Client: The target is rubredoxin from Oscillospiraceae.

Target sequence: MENKKYKCAKCGYTYDPEVGDPKHGIEPGTPFEELPDDWKCPRCRKPKDQFVEKEEKKEPTYMEEKNVILEAMKKAGEPLNAGKIAELTGLDRKIVDKAMAAMKKEGSIVSPVRCKWEPAEK

Starting minibinder sequence: GFFYYDFDDYDFGIVFDMLKDFVKEEIKKNGGKATKEIIREVVQEAYPDYSDALVDYYYYYFRN

Computed backbone of the complex, before any changes:
Amino acid sequence: MENKKYKCAKCGYTYDPEVGDPKHGIEPGTPFEELPDDWKCPRCRKPKDQFVEKEEKKEPTYMEEKNVILEAMKKAGEPLNAGKIAELTGLDRKIVDKAMAAMKKEGSIVSPVRCKWEPAEK
Amino acid sequence: GFFYYDFDDYDFGIVFDMLKDFVKEEIKKNGGKATKEIIREVVQEAYPDYSDALVDYYYYYFRN
Repeated sequence: MENKKYKCAKCGYTYDPEVGDPKHGIEPGTPFEELPDDWKCPRCRKPKDQFVEKEEKKEPTYMEEKNVILEAMKKAGEPLNAGKIAELTGLDRKIVDKAMAAMKKEGSIVSPVRCKWEPAEK
Repeated sequence: GFFYYDFDDYDFGIVFDMLKDFVKEEIKKNGGKATKEIIREVVQEAYPDYSDALVDYYYYYFRN
């Protein structure tokens, strides 16, 4: 079972099988390969053949970034959104988003307030 | 900011996963009815310059 993502070469839209494309009847969990041949990019309407396979996901551990983010959260003493975390840590926002996604998945951070995050363990 | 301008990056799915529960909760508060305005409110709080592509995805993802 493949969870590979595909990117529209024209507009950069990424098809994520776990998200699907519900507007066009594509349920979450649908691999890109199972999309109808006439499926089109929901953002720019380019055909399916304009999508390129992303490489197998090779996620860095983000060990240093996670520690920097956790320290910033502890220092603030209040829940922070990702934009504020990027400002406080000096990390690129894209890196913060990826590190925090990993931290959420492993349960290291929780969200007590909409769009804001704090360490699960204080 | 950066995500709006650089939205053709492959990070779209990460952003979707980070906000999904927040969007779902706001829809629940609206009696289970998804509207683009409710979804945009959540998306813009997290990513003020974010494009409507993510809003459209959530809208059609949660429309039922």

Consultant: All structures here are computer models, and every effect on binding is predicted from them rather than measured.

Client: The first mutant is E41D. Binder Glu41, in helix 2, forms a salt bridge with target Arg114. What does shortening it do?

Consultant: Predicted binding is about the same, so the starting sequence remains the working design. The binder shifts, and Asp41 still pairs with Arg114, suggesting that either acid can serve here.

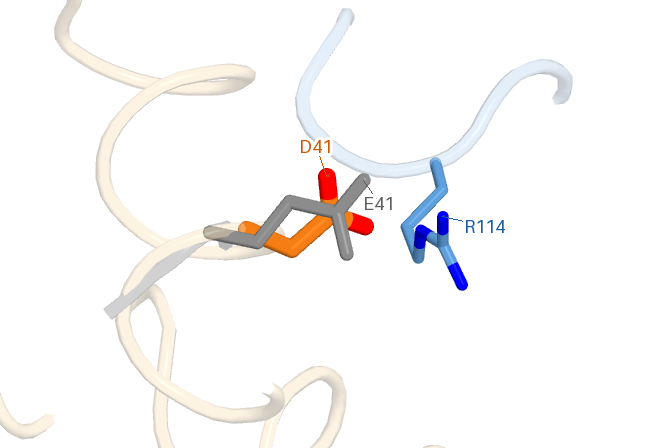
E41D beside target Arg114, with the old side chain gray, the new one orange and target residues blue. Only one of the repeated predictions is pictured each time, with dashes for its possible hydrogen bonds; the description keeps to bonds found in a majority of the models.

Client: What about G13R/V42D? Binder Gly13, in helix 1, has no stable target contact, while Val42, in helix 2, rests against target Arg114.

Consultant: The pair is predicted to impair binding and is dropped. The mutant cannot be placed reliably on the target, so its contacts are unknown. Losing valine's nonpolar surface may matter, but either change could be responsible.

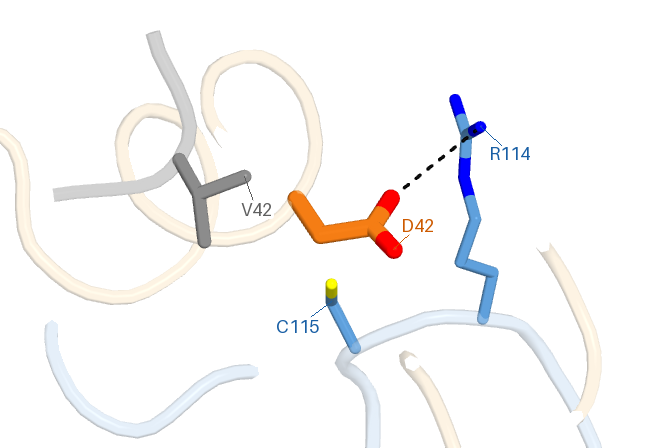
V42D with target Arg114 and Cys115.

Client: Y10E replaces a helix 1 tyrosine that only grazes target Lys98. How does it fare?

Consultant: Predicted binding is essentially unchanged, and Tyr10 stays. Glu10 also just brushes Lys98, while the binder moves and its Glu41 loses the bridge to target Arg114. The added charge apparently finds no firm partner.

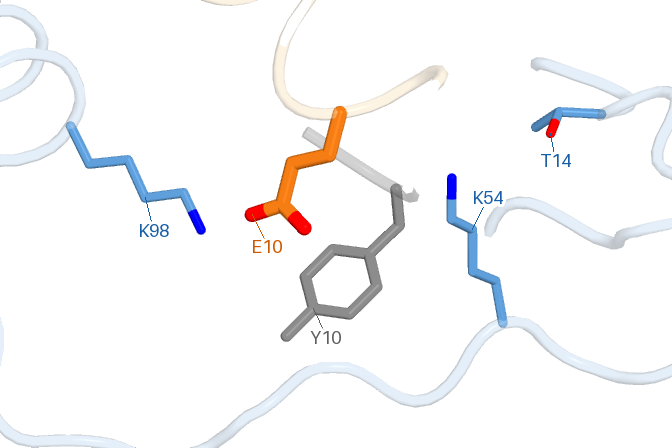
Y10E with target Thr14, Lys54 and Lys98.

Client: A46G/Y47H alters the end of helix 2 and the following loop. Binder Ala46 touches target Cys115 and makes a backbone hydrogen bond to target Arg93. Binder Tyr47 lies against target Arg93 and Asp97, hydrogen bonding to the latter.

Consultant: Predicted binding is stronger, and this becomes the working design. Gly46 keeps the backbone bond but leaves Cys115. His47 still lies against Arg93 and bonds to Asp97, and binder Tyr57 gains contact with target Val19. Smaller residues may fit this corner more easily while preserving its polar links, though this mutant cannot separate the two changes.

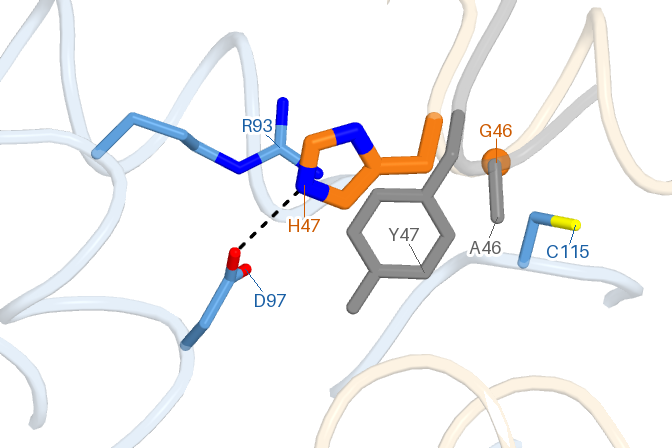
A46G/Y47H with target Arg93, Asp97 and Cys115.

Client: Suppose Y10E is made in this background, where binder Tyr10 leans on target Lys98?

Consultant: This time it is predicted to improve binding, and it is kept. The binder repositions, putting Glu10 near the like charge of target Glu59. Binder Phe16 and Tyr57 leave target Val19, and binder Asp17 moves away from target Glu18. With one repulsion traded for another, the contacts do not explain the gain, but the same change can evidently fare differently in different backgrounds.

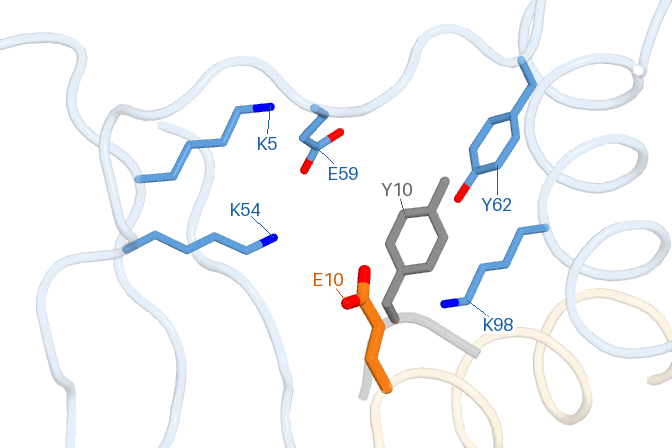
Y10E with target Lys5, Lys54, Glu59, Tyr62 and Lys98.

Client: I14K puts a charge in helix 1, where binder Ile14 sits against target Asp97 and Lys98. What follows?

Consultant: A large predicted loss, so Ile14 stays. In a shifted complex, Lys14 bridges to target Glu59 and touches target Lys98 and Ala101, while binder His47 loses its packing against target Arg93. The new salt bridge probably cannot replace a branched hydrophobic side chain seated on the target helix.

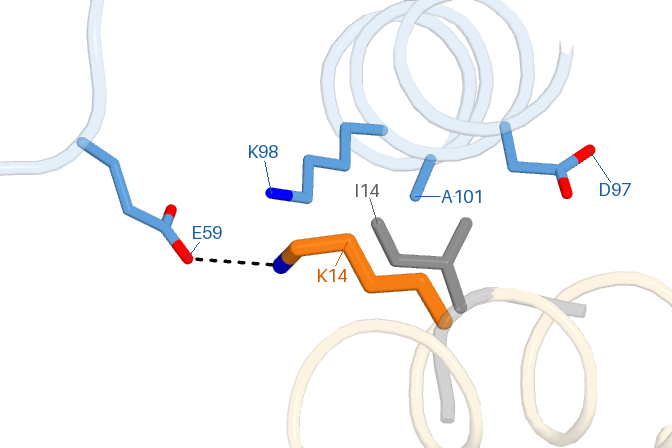
I14K with target Glu59, Asp97, Lys98 and Ala101, the old binder overlaid on the new pose.

Client: And F7A/E45D? Binder Phe7, in a loop, skims target Lys10, Cys11 and Gly12. Binder Glu45, in helix 2, bridges to target Arg114, touches target Cys115 and has a backbone hydrogen bond with target Asn81.

Consultant: Predicted binding is weaker, and neither change is kept. Ala7 has no lasting contact, and Asp45 retains Arg114 and Cys115 but lacks the Asn81 bond. Either the shorter acid or the missing ring could account for the loss.

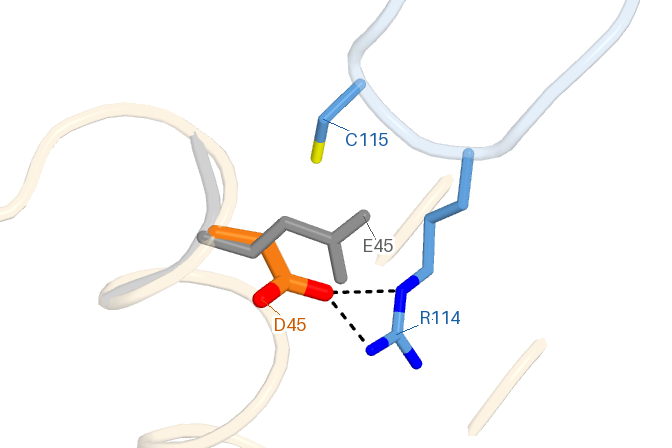
E45D with target Arg114 and Cys115, the old binder overlaid on the new pose.

Client: Y4W/G46V enlarges two binder residues: Tyr4, a loop residue with no consistent target contact, and Gly46, whose backbone bonds to target Arg93.

Consultant: That is predicted to impair binding severely, and the working design stands. No dependable bound arrangement emerges. Branched valine may crowd the close backbone approach to Arg93, although the tryptophan cannot be cleared of blame.

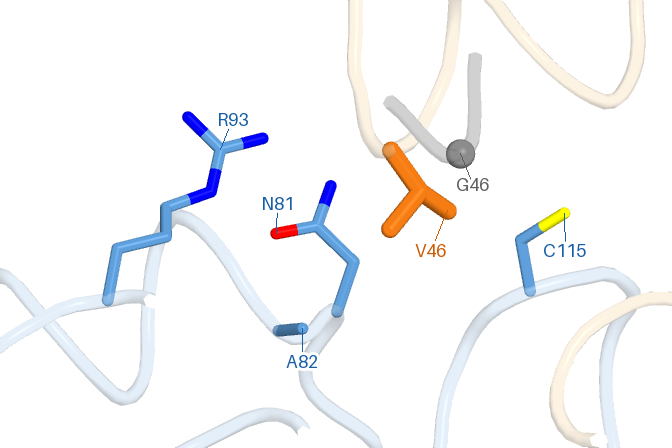
G46V with target Asn81, Ala82, Arg93 and Cys115.

Client: H47Y restores the original loop residue. Binder His47 currently touches target Arg93 and hydrogen bonds to target Asp97. What happens?

Consultant: The result is a predicted loss, so His47 stays. The binder shifts, and Tyr47 contacts target Ala82, Arg93 and Asp97 without the hydrogen bond. Tyrosine makes that bond in the starting design, so histidine's advantage probably lies in how its smaller ring fits the present background.

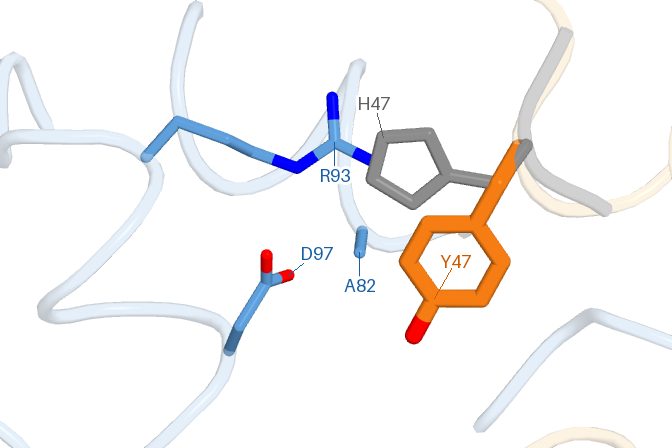
H47Y with target Ala82, Arg93 and Asp97, the old binder overlaid on the new pose.

Client: What of E10Y/L19A, both in helix 1? Binder Glu10 is near target Glu59, and binder Leu19 makes only glancing contact with target Cys115.

Consultant: Predicted binding is far weaker, and the mutant is set aside. Its placement is too uncertain to read contacts from. It undoes the earlier gain at position 10, and trimming leucine might also loosen the binder's own core.

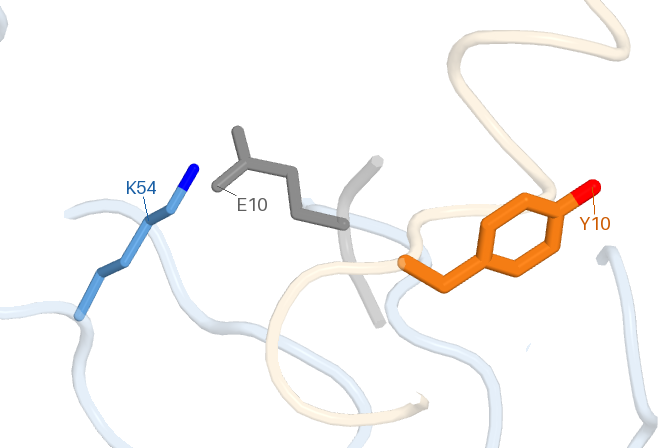
E10Y with target Lys54, the mutant overlaid on the earlier design's pose.

Client: D21L/E45F makes two acids hydrophobic. Binder Asp21, in helix 1, pairs with target Lys104, and binder Glu45 engages target Asn81, Arg114 and Cys115.

Consultant: The predicted loss is large, so both acids remain. There is no trustworthy model of this complex. Removing the partners of two positive target residues is a plausible cause, but their shares cannot be separated.

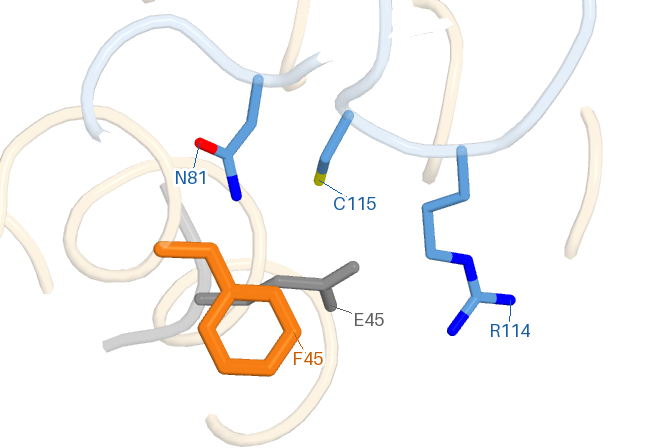
E45F with target Asn81, Arg114 and Cys115.

Client: How about E26G alone? Binder Glu26, in helix 1, lies along target Arg114 and forms a salt bridge with it.

Consultant: It is predicted to impair binding and is not carried forward. Gly26 has no persistent target contact. The lost charge pair is the likely reason, and glycine may also make the helix less stable.

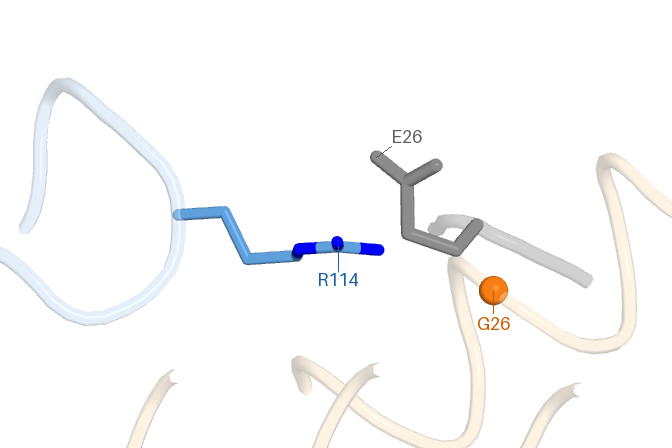
E26G with target Arg114.

Client: F7L/E45K returns to binder Phe7, at the fringe of target Lys10, Cys11 and Gly12, and binder Glu45, a partner of target Arg114. What is the outcome?

Consultant: Predicted binding is much weaker, and both changes are discarded. The binder finds no convincing position. Lysine would be expected to repel Arg114, which fits the milder loss when position 45 stays acidic, although position 7 also differs between those mutants.

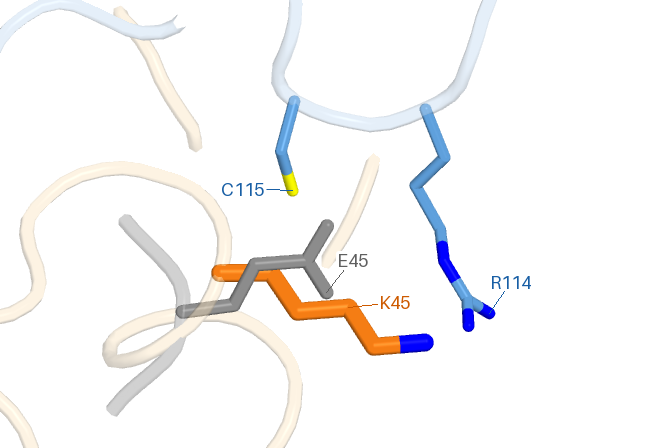
E45K with target Arg114 and Cys115.

Client: D11R reverses a charge in helix 1. Binder Asp11 rests on target Lys94 and bridges to both it and target Lys98.

Consultant: This gives a predicted loss, so Asp11 is retained. Arg11 still touches Lys94 and bridges to target Asp97, but it sits near the positive charges of target Arg93 and Lys94. As the binder shifts, its Glu10 pairs with Lys98 and its His47 hydrogen bonds to Arg93. These additions seem not to offset the repulsion and the loss of aspartate's bridges.

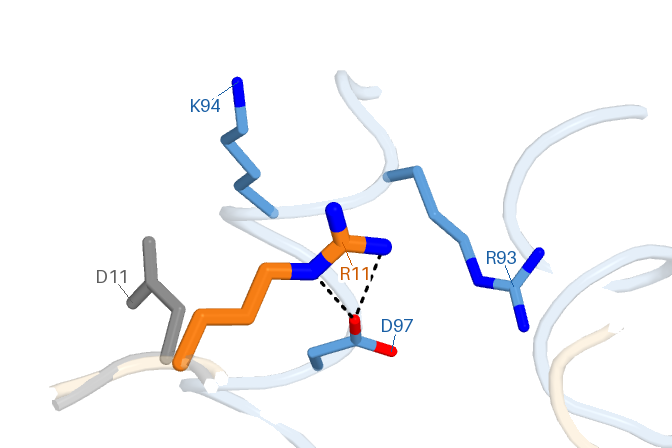
D11R with target Arg93, Lys94 and Asp97, the old binder overlaid on the new pose.

Client: And E26K/E41I? Binder Glu26 packs and pairs with target Arg114, which binder Glu41 now scarcely reaches.

Consultant: Together they are predicted to impair binding greatly, leaving the working design as it is. No contacts can be assigned with confidence. Removing two acids and adding a positive charge probably makes this patch a poor host for arginine.

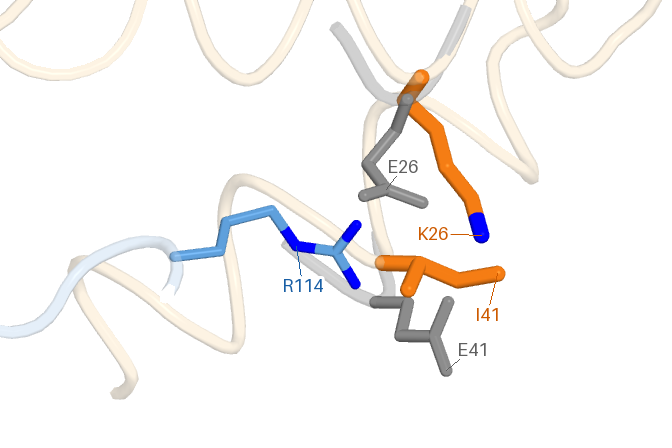
E26K/E41I with target Arg114.

Client: D9E/E41D lengthens one acid and shortens another. Binder Asp9, in helix 1, has no regular target contact at this stage, and binder Glu41 only brushes target Arg114.

Consultant: This is a predicted gain, and both changes join the working design. The binder shifts, Asp41 forms a salt bridge with Arg114, and binder Val15 meets target Asp97. Glu9 still lacks a steady partner. Better seating may explain it, but E41D alone is neutral in the starting design, so neither change can take sole credit.

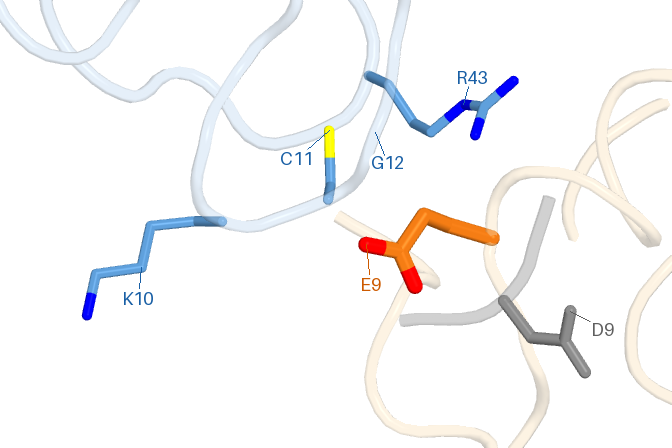
D9E with target Lys10, Cys11, Gly12 and Arg43.

Client: A34V changes a binder loop residue with no stable target contact. What does it do?

Consultant: Predicted binding is stronger, and the change is kept. Val34 does not engage the target either. Elsewhere, binder Phe16 packs against target Arg43, binder Asp17 bridges to that arginine, and binder Tyr57 meets target Cys44. Binder Glu26 loses its packing against target Arg114 but keeps the salt bridge. Valine may act indirectly through the binder's fold, though the contacts do not show how.

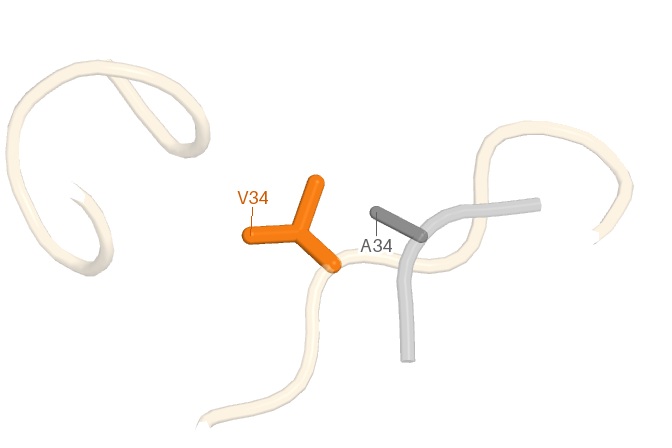
A34V, with no target residue near enough to be drawn.

Client: Which design comes out best overall?

Consultant: The one carrying D9E/Y10E/A34V/E41D/A46G/Y47H. Its predicted binding is far stronger than that of the starting design, and its interface is modelled with confidence.

Final sequence: GFFYYDFDEEDFGIVFDMLKDFVKEEIKKNGGKVTKEIIRDVVQEGHPDYSDALVDYYYYYFRN

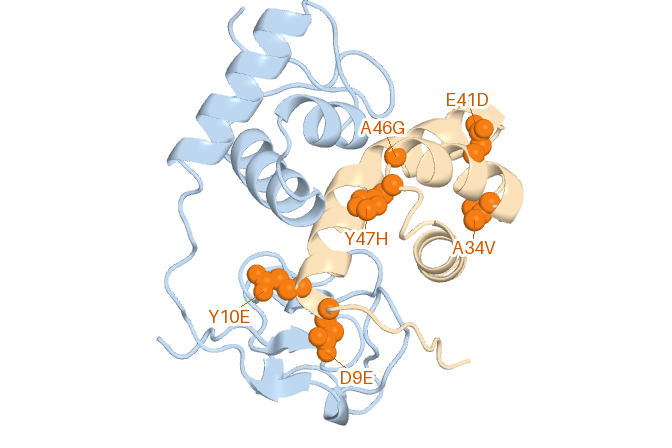
The final complex, with the target pale blue, the binder pale orange and side chains that differ from the start as orange spheres.

Client: What does this target want from a binder?

Consultant: The predictions favor acids facing its lysines and arginines. Binder Glu26, Asp41 and Glu45 surround target Arg114, binder Asp11 pairs with target Lys94 and Lys98, and binder Asp17 pairs with target Arg43. Glutamate is also preferred at binder position 10, though only after the changes at 46 and 47.

Between the charges, the models favor hydrophobic packing: binder Ile14 against target Asp97 and Lys98, and binder Val42 against target Arg114. Binder Met18 and Phe22 cover the surface around target Trp117, although no mutant tests them. Near target Arg93 and Asp97, the preferred binder pair is Gly46, with its backbone hydrogen bond, and a compact, hydrogen-bonding His47. Away from the interface, valine is favored at binder position 34.

The predictions argue against a positive charge at binder position 11 or 14, and against stripping the side chain from Glu26. Less certainly, because the changes come in pairs, they disfavor lysine at 26 or 45, aspartate at 42, valine at 46, and hydrophobic replacements for the acids at 21, 41 and 45.